# A minibinder against a Lar family restriction alleviation protein

A proline on a loop lies amid the binding site on the target, a Lar family restriction alleviation protein from Bacillota. Its ring offers a nonpolar surface to the helical minibinder studied here, while nearby aspartates offer negative charge.

Target sequence: MDPIYEIELEDCPFCGGPGVMQEENGWCVYVECPDCGAHTAYTAFEGEDGRMQAAKTAAQLWHVGKVIGPGVGD

Starting binder: SEILRKYPKEVRYIHRVLKKWVKKHGGKVSIDSPKYQALVALLVNKLFGKLVKSEEERRRIHMVIAEYVYARIMEELASS

Predicted structure:
């Protein structure tokens, strides 16, 4: 399994649903709740070495609540 | 089944995500729920999309995982 998915994610700070690590065509990663749509900002990376660090960064944003909600637009 | 033995990390990940989702919905989710099945499909495509090239094999993986993970979640919630 791709190691970026092995990072354990806390519950969504908006709805309590799961967080899922997402990747956009090898350019960035972010965490998203598939239930409510809350998500972290994109964390860009270059190459495979940067990819894991970017995933850890996205997970940290999720864990500290720096999450963009589907509602009020923050 | 052989899928569960071959891909233990992928099954464990899918189980973890789906369990949180089912718990959020009060544990009252049918295996036939379109949202449950759609979430299984999303996770299977994410973890197996590069590993499996056949739609038949992907559908077989989906069915096996959906059934196994649902049964395990319901057993775990019933025992807690």
């Amino acid at each position: 399994m791709d190691p970026i998915y092995e990072i354990e994610l806390e519950d969504c700070p908006f709805c309590g649903g799961p967080g899922v690590m997402q990747e956009e065509n090898g350019w960035c990663v972010y965490v998203e709740c598939p239930d409510c749509g809350a998500h972290t900002a994109y964390t860009a990376f270059e190459g495979e070495d940067g990819r894991m660090q970017a995933a850890k960064t996205a997970a940290q944003l999720w864990h500290v609540g720096k999450v963009i909600g589907p509602g009020v637009g923050d | 089944s052989e899928i569960l033995r071959k891909y233990p990390k992928e099954v464990r990940y899918i189980h973890r995500v789906l369990k949180k989702w089912v718990k959020k919905h009060g544990g009252k989710v049918s295996i036939d729920s379109p949202k449950y099945q759609a979430l299984v499909a999303l996770l299977v495509n994410k973890l197996f999309g590069k590993l499996v090239k056949s739609e038949e094999e992907r559908r077989r993986i989906h069915m096996v995982i959906a059934e196994y993970v649902y049964a395990r979640i319901m057993e775990e919630l019933a025992s807690s």

All structures and outcomes here are computed, not measured in the laboratory. Each mutant alters the current lead, the best binder so far, and is compared with it.

## 1. Positions 13, 16 and 20

The first mutant has phenylalanine in place of Tyr13, leucine in place of Arg16 and asparagine in place of Lys20. Tyr13 rests on target Met1 and Tyr5, and Arg16 grazes the target. Lys20 pairs with target Asp11, hydrogen-bonds to the Leu9 backbone and lies against Pro18. The predicted effect is strongly negative. No reliable complex emerges, and the mutations cannot be judged separately.

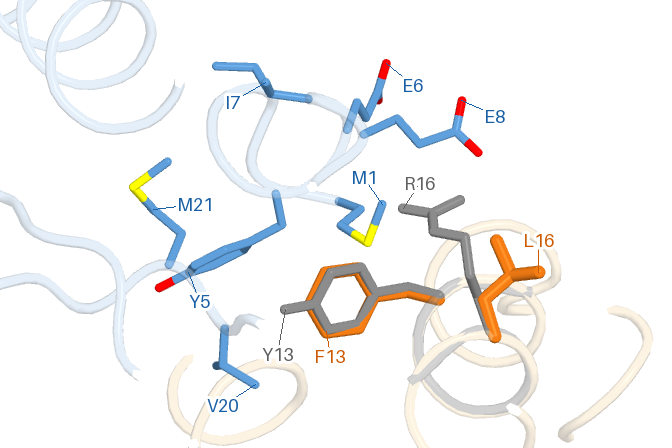
Phenylalanine in place of Tyr13 and leucine in place of Arg16, overlaid on the earlier pose near target Met1 and Tyr5, with old side chains gray, new ones orange and target residues blue. Here and below, any dashes link polar atoms that lie close in one sampled model; a bond that most other predictions lack is treated as absent in the text.

## 2. Position 39

Glutamate in place of Leu39 alters a side chain that leans on target Pro34. This is a far poorer predicted binder, with no dependable placement. A carboxylate probably suits neither the proline ring nor the target's adjacent Asp35.

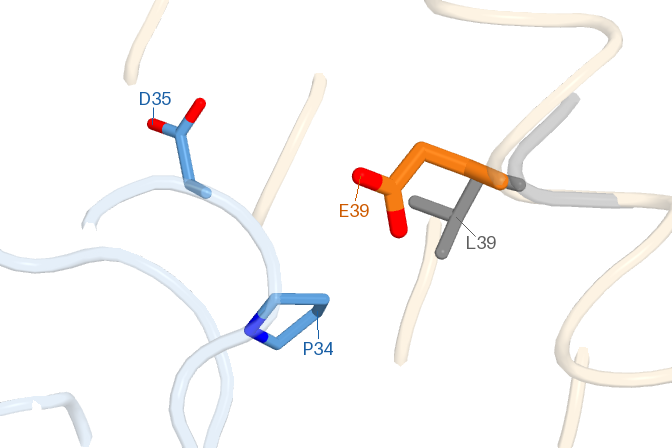
Glutamate in place of Leu39, beside target Pro34 and Asp35.

## 3. Position 16

Methionine stands in place of Arg16, which brushes the target from Tyr5 to Glu8. The predicted effect is neutral, and the current lead stays. Methionine finds no lasting contact, suggesting a peripheral position.

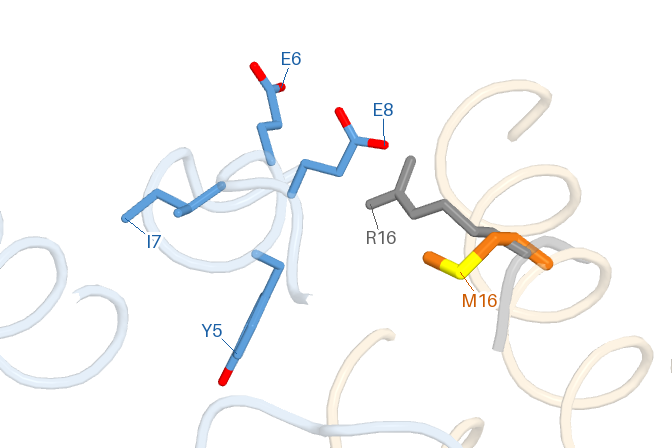
Methionine in place of Arg16, near target Tyr5 to Glu8.

## 4. Positions 17 and 20

This mutant carries methionine in place of Val17 and phenylalanine in place of Lys20, both of which touch target Pro18. Predicted binding falls sharply, leaving no trustworthy complex. Crowding at the proline or loss of the salt bridge to target Asp11 could be responsible.

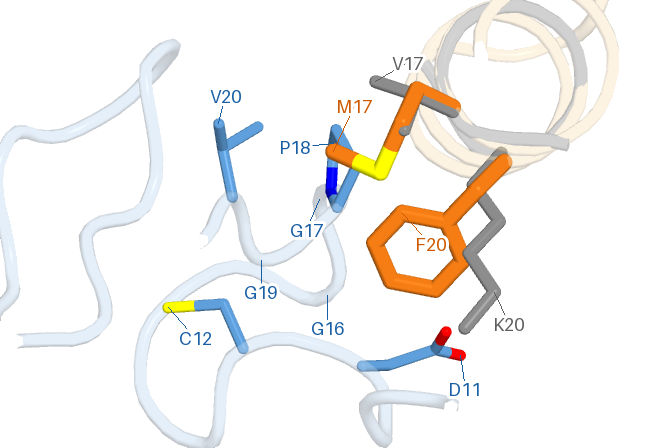
Methionine in place of Val17 and phenylalanine in place of Lys20, overlaid on the earlier pose near target Asp11 and Pro18.

## 5. Position 20

Tyrosine in place of Lys20 changes only the partner of target Asp11. The predicted effect is strongly negative, and the binding geometry is uncertain. An aromatic ring apparently cannot replace a flexible, positive side chain beside this carboxylate.

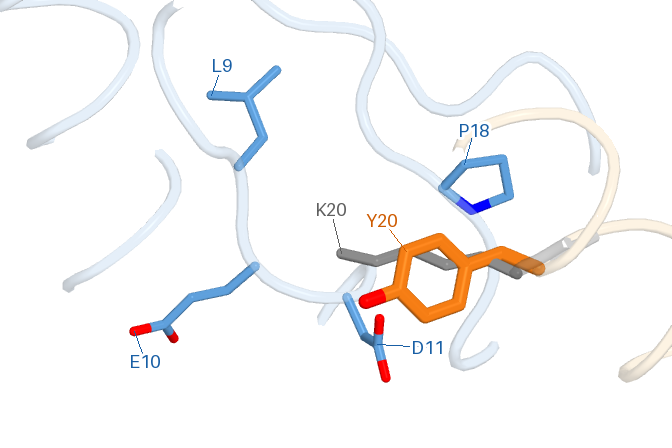
Tyrosine in place of Lys20, near target Leu9, Asp11 and Pro18.

## 6. Position 39

Lysine in place of Leu39 brings positive charge to the contact with target Pro34. The result is a much poorer predicted binder without a settled position. Since both charges fare badly, the proline probably needs a nonpolar partner.

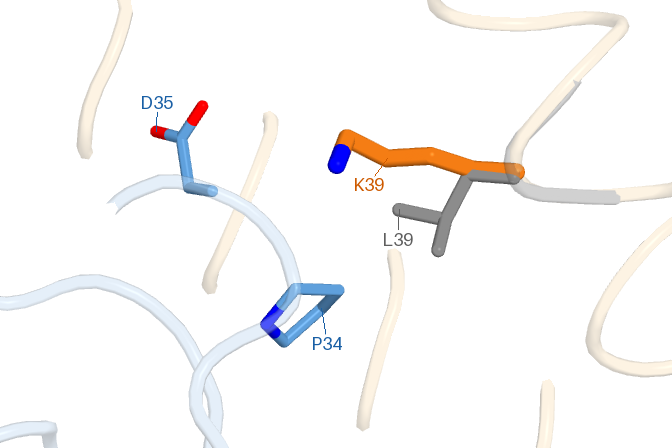
Lysine in place of Leu39, overlaid on the earlier pose beside target Pro34 and Asp35.

## 7. Positions 10, 21 and 47

Here isoleucine is in place of Glu10, histidine in place of Trp21 and tryptophan in place of Leu47. Glu10 hydrogen-bonds to the backbone of target Met1, Trp21 covers target Pro18 and Asp35, and Leu47 meets target Met1 and Tyr5. The predicted effect is large and negative. With no credible complex, the cause stays unresolved.

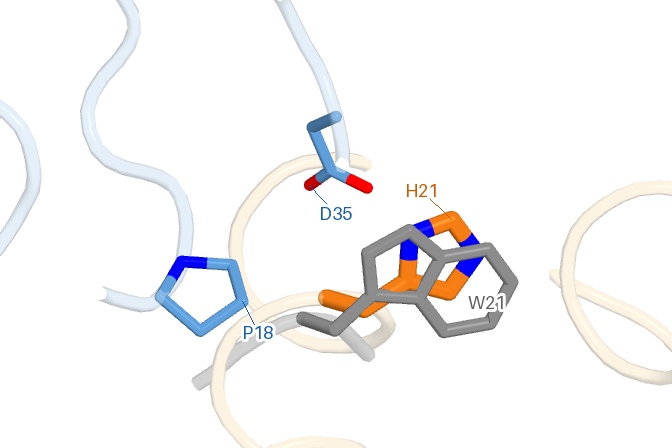
Histidine in place of Trp21, beside target Pro18 and Asp35.

## 8. Position 13

Arginine in place of Tyr13 exchanges the ring lying on target Met1 and Tyr5 for a charged chain. Predicted binding is far poorer, with no clear docking arrangement. Those largely nonpolar partners likely prefer the ring.

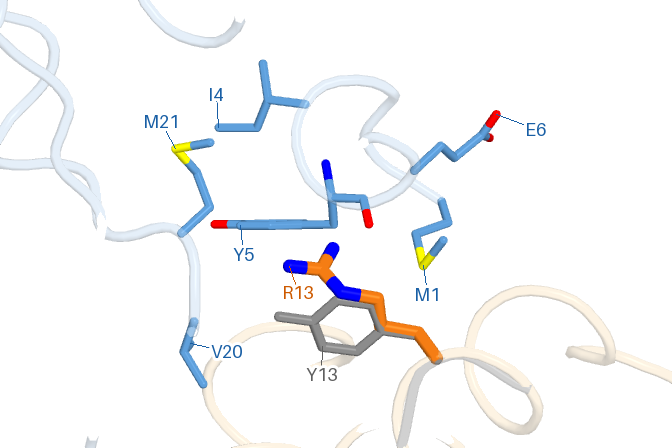
Arginine in place of Tyr13, overlaid on the earlier pose near target Met1 and Tyr5.

## 9. Position 16

Glutamine goes in place of Arg16, at the fringe of target Tyr5 to Glu8. Predicted binding hardly changes, and the mutation is not kept. Like methionine, glutamine makes no steady contact, so this position seems to contribute little.

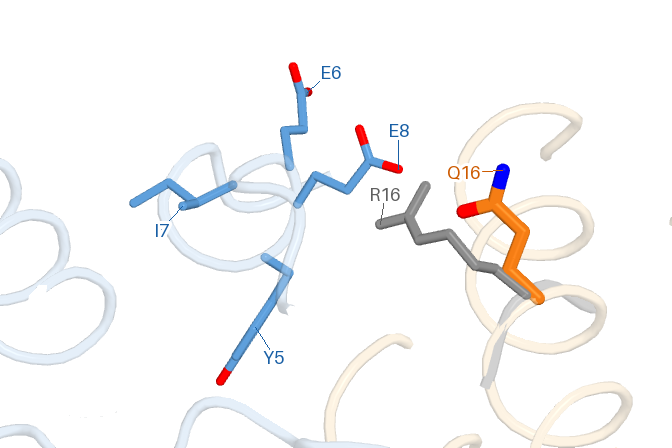
Glutamine in place of Arg16, near target Tyr5 to Glu8.

## 10. Position 21

Phenylalanine in place of Trp21 shrinks the ring against target Pro18 and Asp35. The predicted effect is positive, and this mutant becomes the current lead. Phenylalanine keeps those contacts, while binder Val17 reaches target Val20 and binder Lys35 gains a salt bridge to target Asp35. The smaller ring may let its neighbours settle closer.

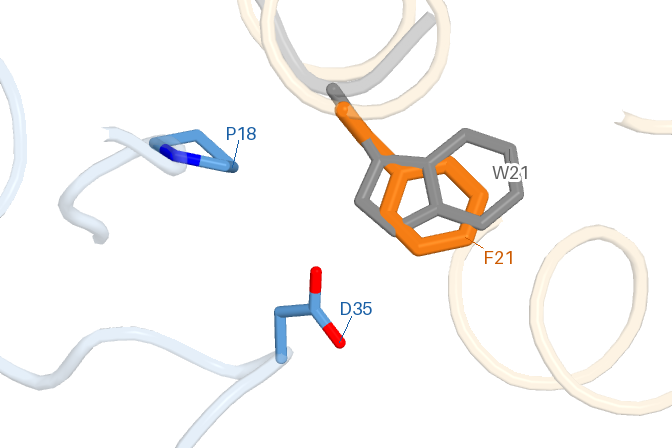
Phenylalanine in place of Trp21, beside target Pro18 and Asp35.

## 11. Positions 31, 35 and 46

This mutant has leucine in place of Ile31, arginine in place of Lys35 and leucine in place of Lys46. Ile31 occupies a loop outside the interface, and Lys35 pairs with target Asp35. Lys46 lies across target Tyr5 and Val20, hydrogen-bonding to the target's Gln22 and Met21 backbone.

It is a better predicted binder, and all three mutations carry forward. Arg35 keeps the salt bridge and adds a hydrogen bond to the same aspartate's backbone, Leu46 touches only target Tyr5, and Leu31 stays clear. Either the arginine's added bond or a lower cost of shedding water at position 46 could explain the gain.

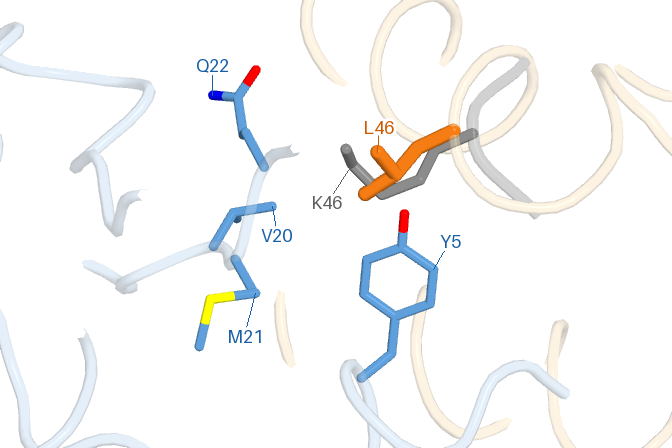
Leucine in place of Lys46, near target Tyr5, Val20, Met21 and Gln22.

## 12. Positions 42, 46 and 47

The third helix receives tyrosine in place of Leu42, phenylalanine in place of Leu46 and alanine in place of Leu47. Leu42 skims target Gln22 and Pro34, Leu46 meets target Tyr5, and Leu47 meets target Met1 and Tyr5. The predicted effect is severely negative, and no convincing complex forms. The rings may crowd the interface, or alanine may leave a gap.

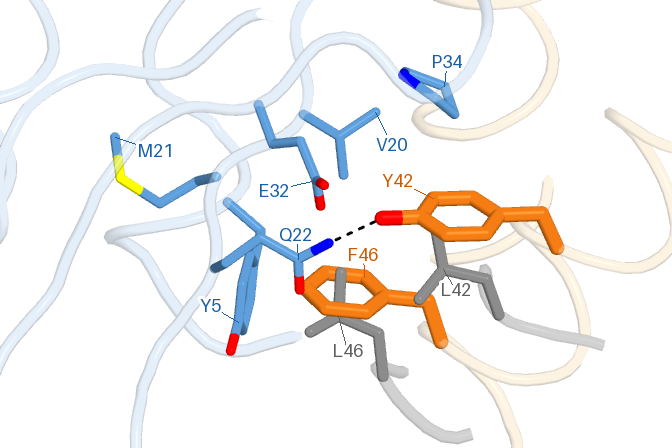
Tyrosine in place of Leu42 and phenylalanine in place of Leu46, near target Tyr5, Gln22 and Pro34.

## 13. Position 46

Alanine in place of Leu46 shortens a side chain resting on target Tyr5. This much poorer predicted binder cannot be placed reliably. A methyl group is probably too short to reach the ring, as both leucine and lysine do.

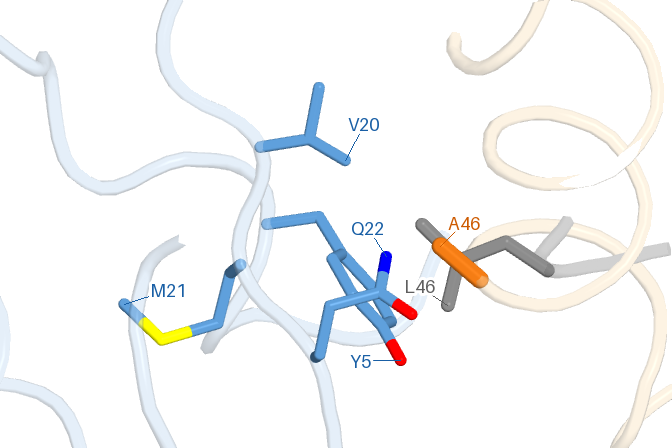
Alanine in place of Leu46, near target Tyr5 and Val20.

## 14. Position 68

Aspartate is in place of Tyr68, a fourth-helix residue with no stable target contact. The predicted effect is positive, making this the current lead. Aspartate makes no stable contact either, so the contacts do not explain the gain.

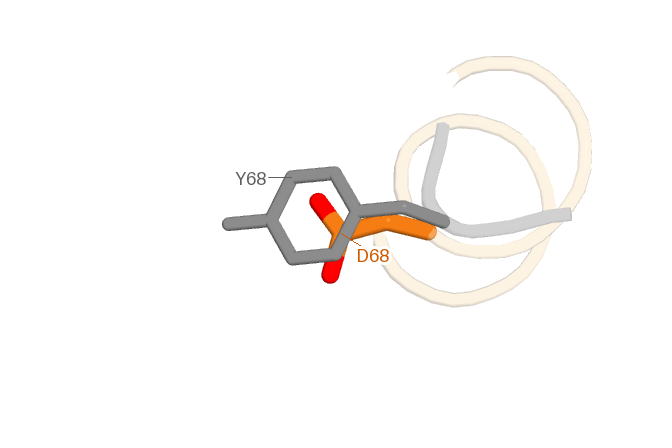
Aspartate in place of Tyr68, with no target residue close enough to draw.

## 15. Positions 10, 13 and 46

Glutamine in place of Glu10, phenylalanine in place of Tyr13 and lysine in place of Leu46 alter the group covering target Met1 and Tyr5. Predicted binding drops steeply. Gln10 only grazes target Met1, Phe13 keeps the tyrosine's packing, and Lys46 recovers its original contacts. The restored hydrogen bonds evidently do not guarantee a better design, although no single mutation can be blamed.

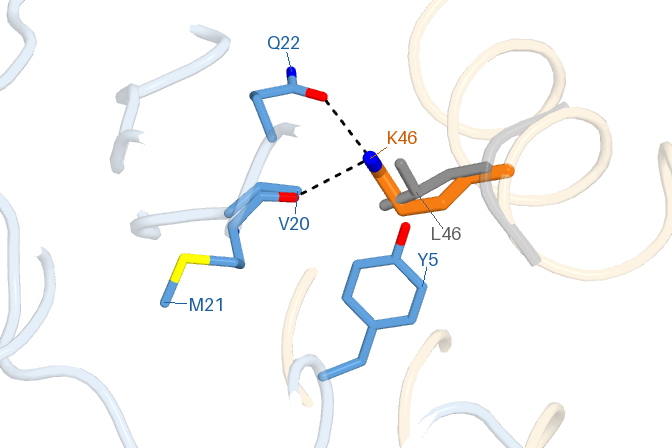
Lysine in place of Leu46, near target Tyr5, Val20, Met21 and Gln22.

## 16. Positions 21 and 47

Leucine in place of Phe21 accompanies methionine in place of Leu47. By now Phe21 rests only on target Asp35, while Leu47 touches target Met1 and Tyr5. A better predicted binder results and becomes the current lead. Both new residues keep the same partners, so a subtler improvement in fit at either position may be responsible.

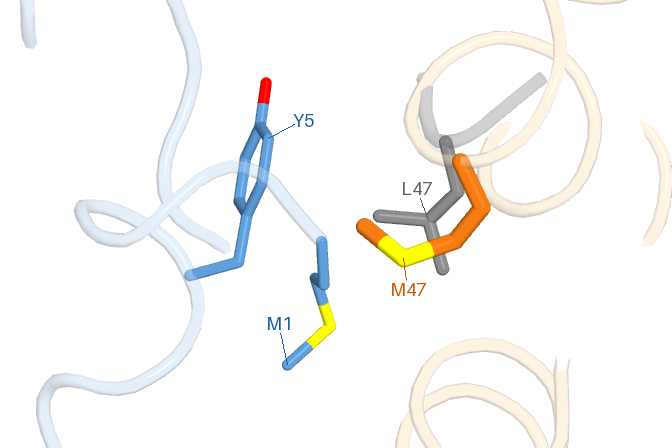
Methionine in place of Leu47, beside target Met1 and Tyr5.

## 17. Position 39

Isoleucine in place of Leu39 shifts the branch point of the side chain on target Pro34. The predicted effect is negligible, and leucine stays. Isoleucine preserves the contact, suggesting that nonpolar character matters more than exact shape.

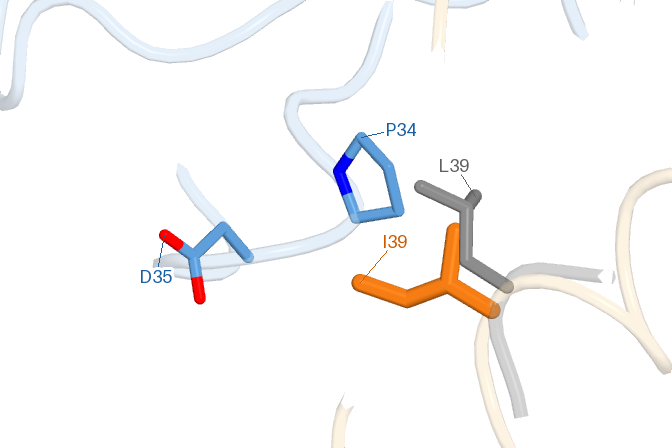
Isoleucine in place of Leu39, beside target Pro34 and Asp35.

## 18. Position 42

Phenylalanine goes in place of Leu42, which lightly touches target Val20, Gln22 and Pro34. The predicted effect is negative. The ring packs against these residues, and binder Lys9 pairs with target Glu6, but binder His25 loses its packing on target Asp35, as does binder Leu43 on target Val20. The added bulk may displace its neighbours.

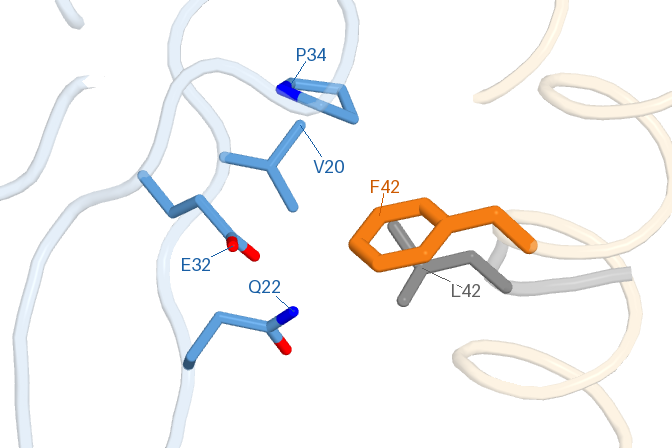
Phenylalanine in place of Leu42, near target Val20, Gln22 and Pro34.

## 19. Positions 9, 20 and 24

This mutant has arginine in place of Lys9, arginine in place of Lys20 and leucine in place of Lys24. Lys9 brushes target Met1 and Glu6, Lys20 engages target Asp11 and Pro18, and Lys24 touches target Cys15 while pairing with Asp35.

It is a poorer predicted binder. Arg9 pairs with target Glu6, and Arg20 keeps its salt bridge and hydrogen-bonds to the backbone of target Gly16. Leu24 lies on target Cys15 and Gly16, but target Asp35 loses both the lysine's charge and the packing of binder His25. Those losses may outweigh the gains.

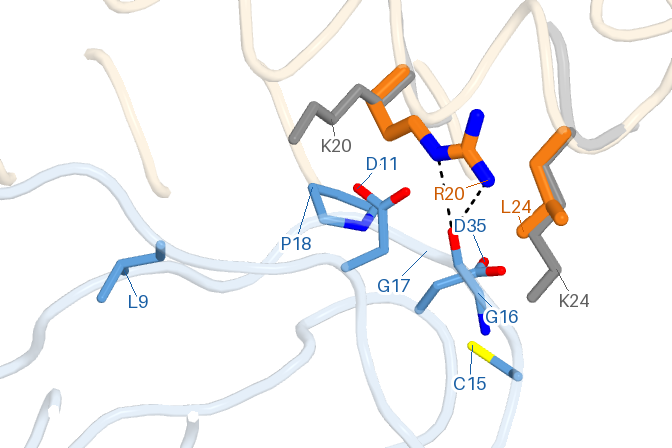
Arginine in place of Lys20 and leucine in place of Lys24, near target Asp11, Cys15, Gly16 and Asp35.

## The resulting design

Mutant 16 is the best overall and a far better predicted binder than the start, with a confidently modelled interface. It carries Leu21, Leu31, Arg35, Leu46, Met47 and Asp68.

Final binder: SEILRKYPKEVRYIHRVLKKLVKKHGGKVSLDSPRYQALVALLVNLMFGKLVKSEEERRRIHMVIAEDVYARIMEELASS

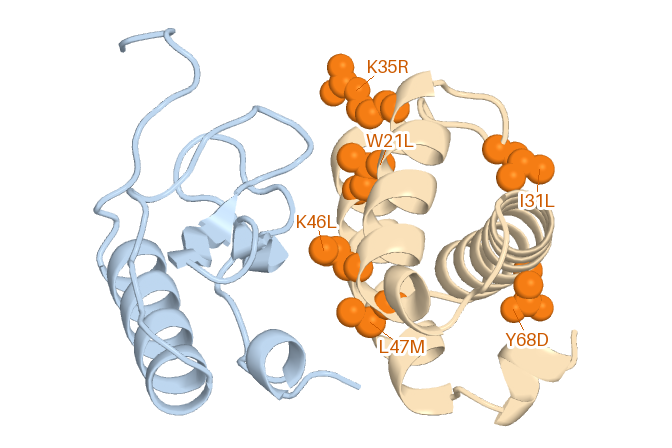
The final complex, with the target pale blue, the binder pale orange and side chains that differ from the start as orange spheres.

## What this target wants

The predictions favor two helices that cover the target's nonpolar patches and bring positive charge to its aspartates. Around target Met1 and Tyr5, they favor tyrosine at binder position 13 and medium-sized nonpolar chains at 46 and 47, with Glu10 bonding to the Met1 backbone. Binder Val17, Leu39 and Leu43 cover target Pro18, Pro34 and Val20, respectively, and isoleucine also serves at 39.

Binder Lys20 pairs with target Asp11, while binder Lys24, His25 and Arg35 surround target Asp35. Beside them, position 21 favors a nonpolar residue smaller than tryptophan. Position 16 appears tolerant, and the benefit of Asp68 remains unexplained.

The predictions disfavor charge at 39, arginine at 13, an aromatic ring at 20 or 42, and alanine at 46. New contacts appear to be of little value when they cost existing ones around target Asp35.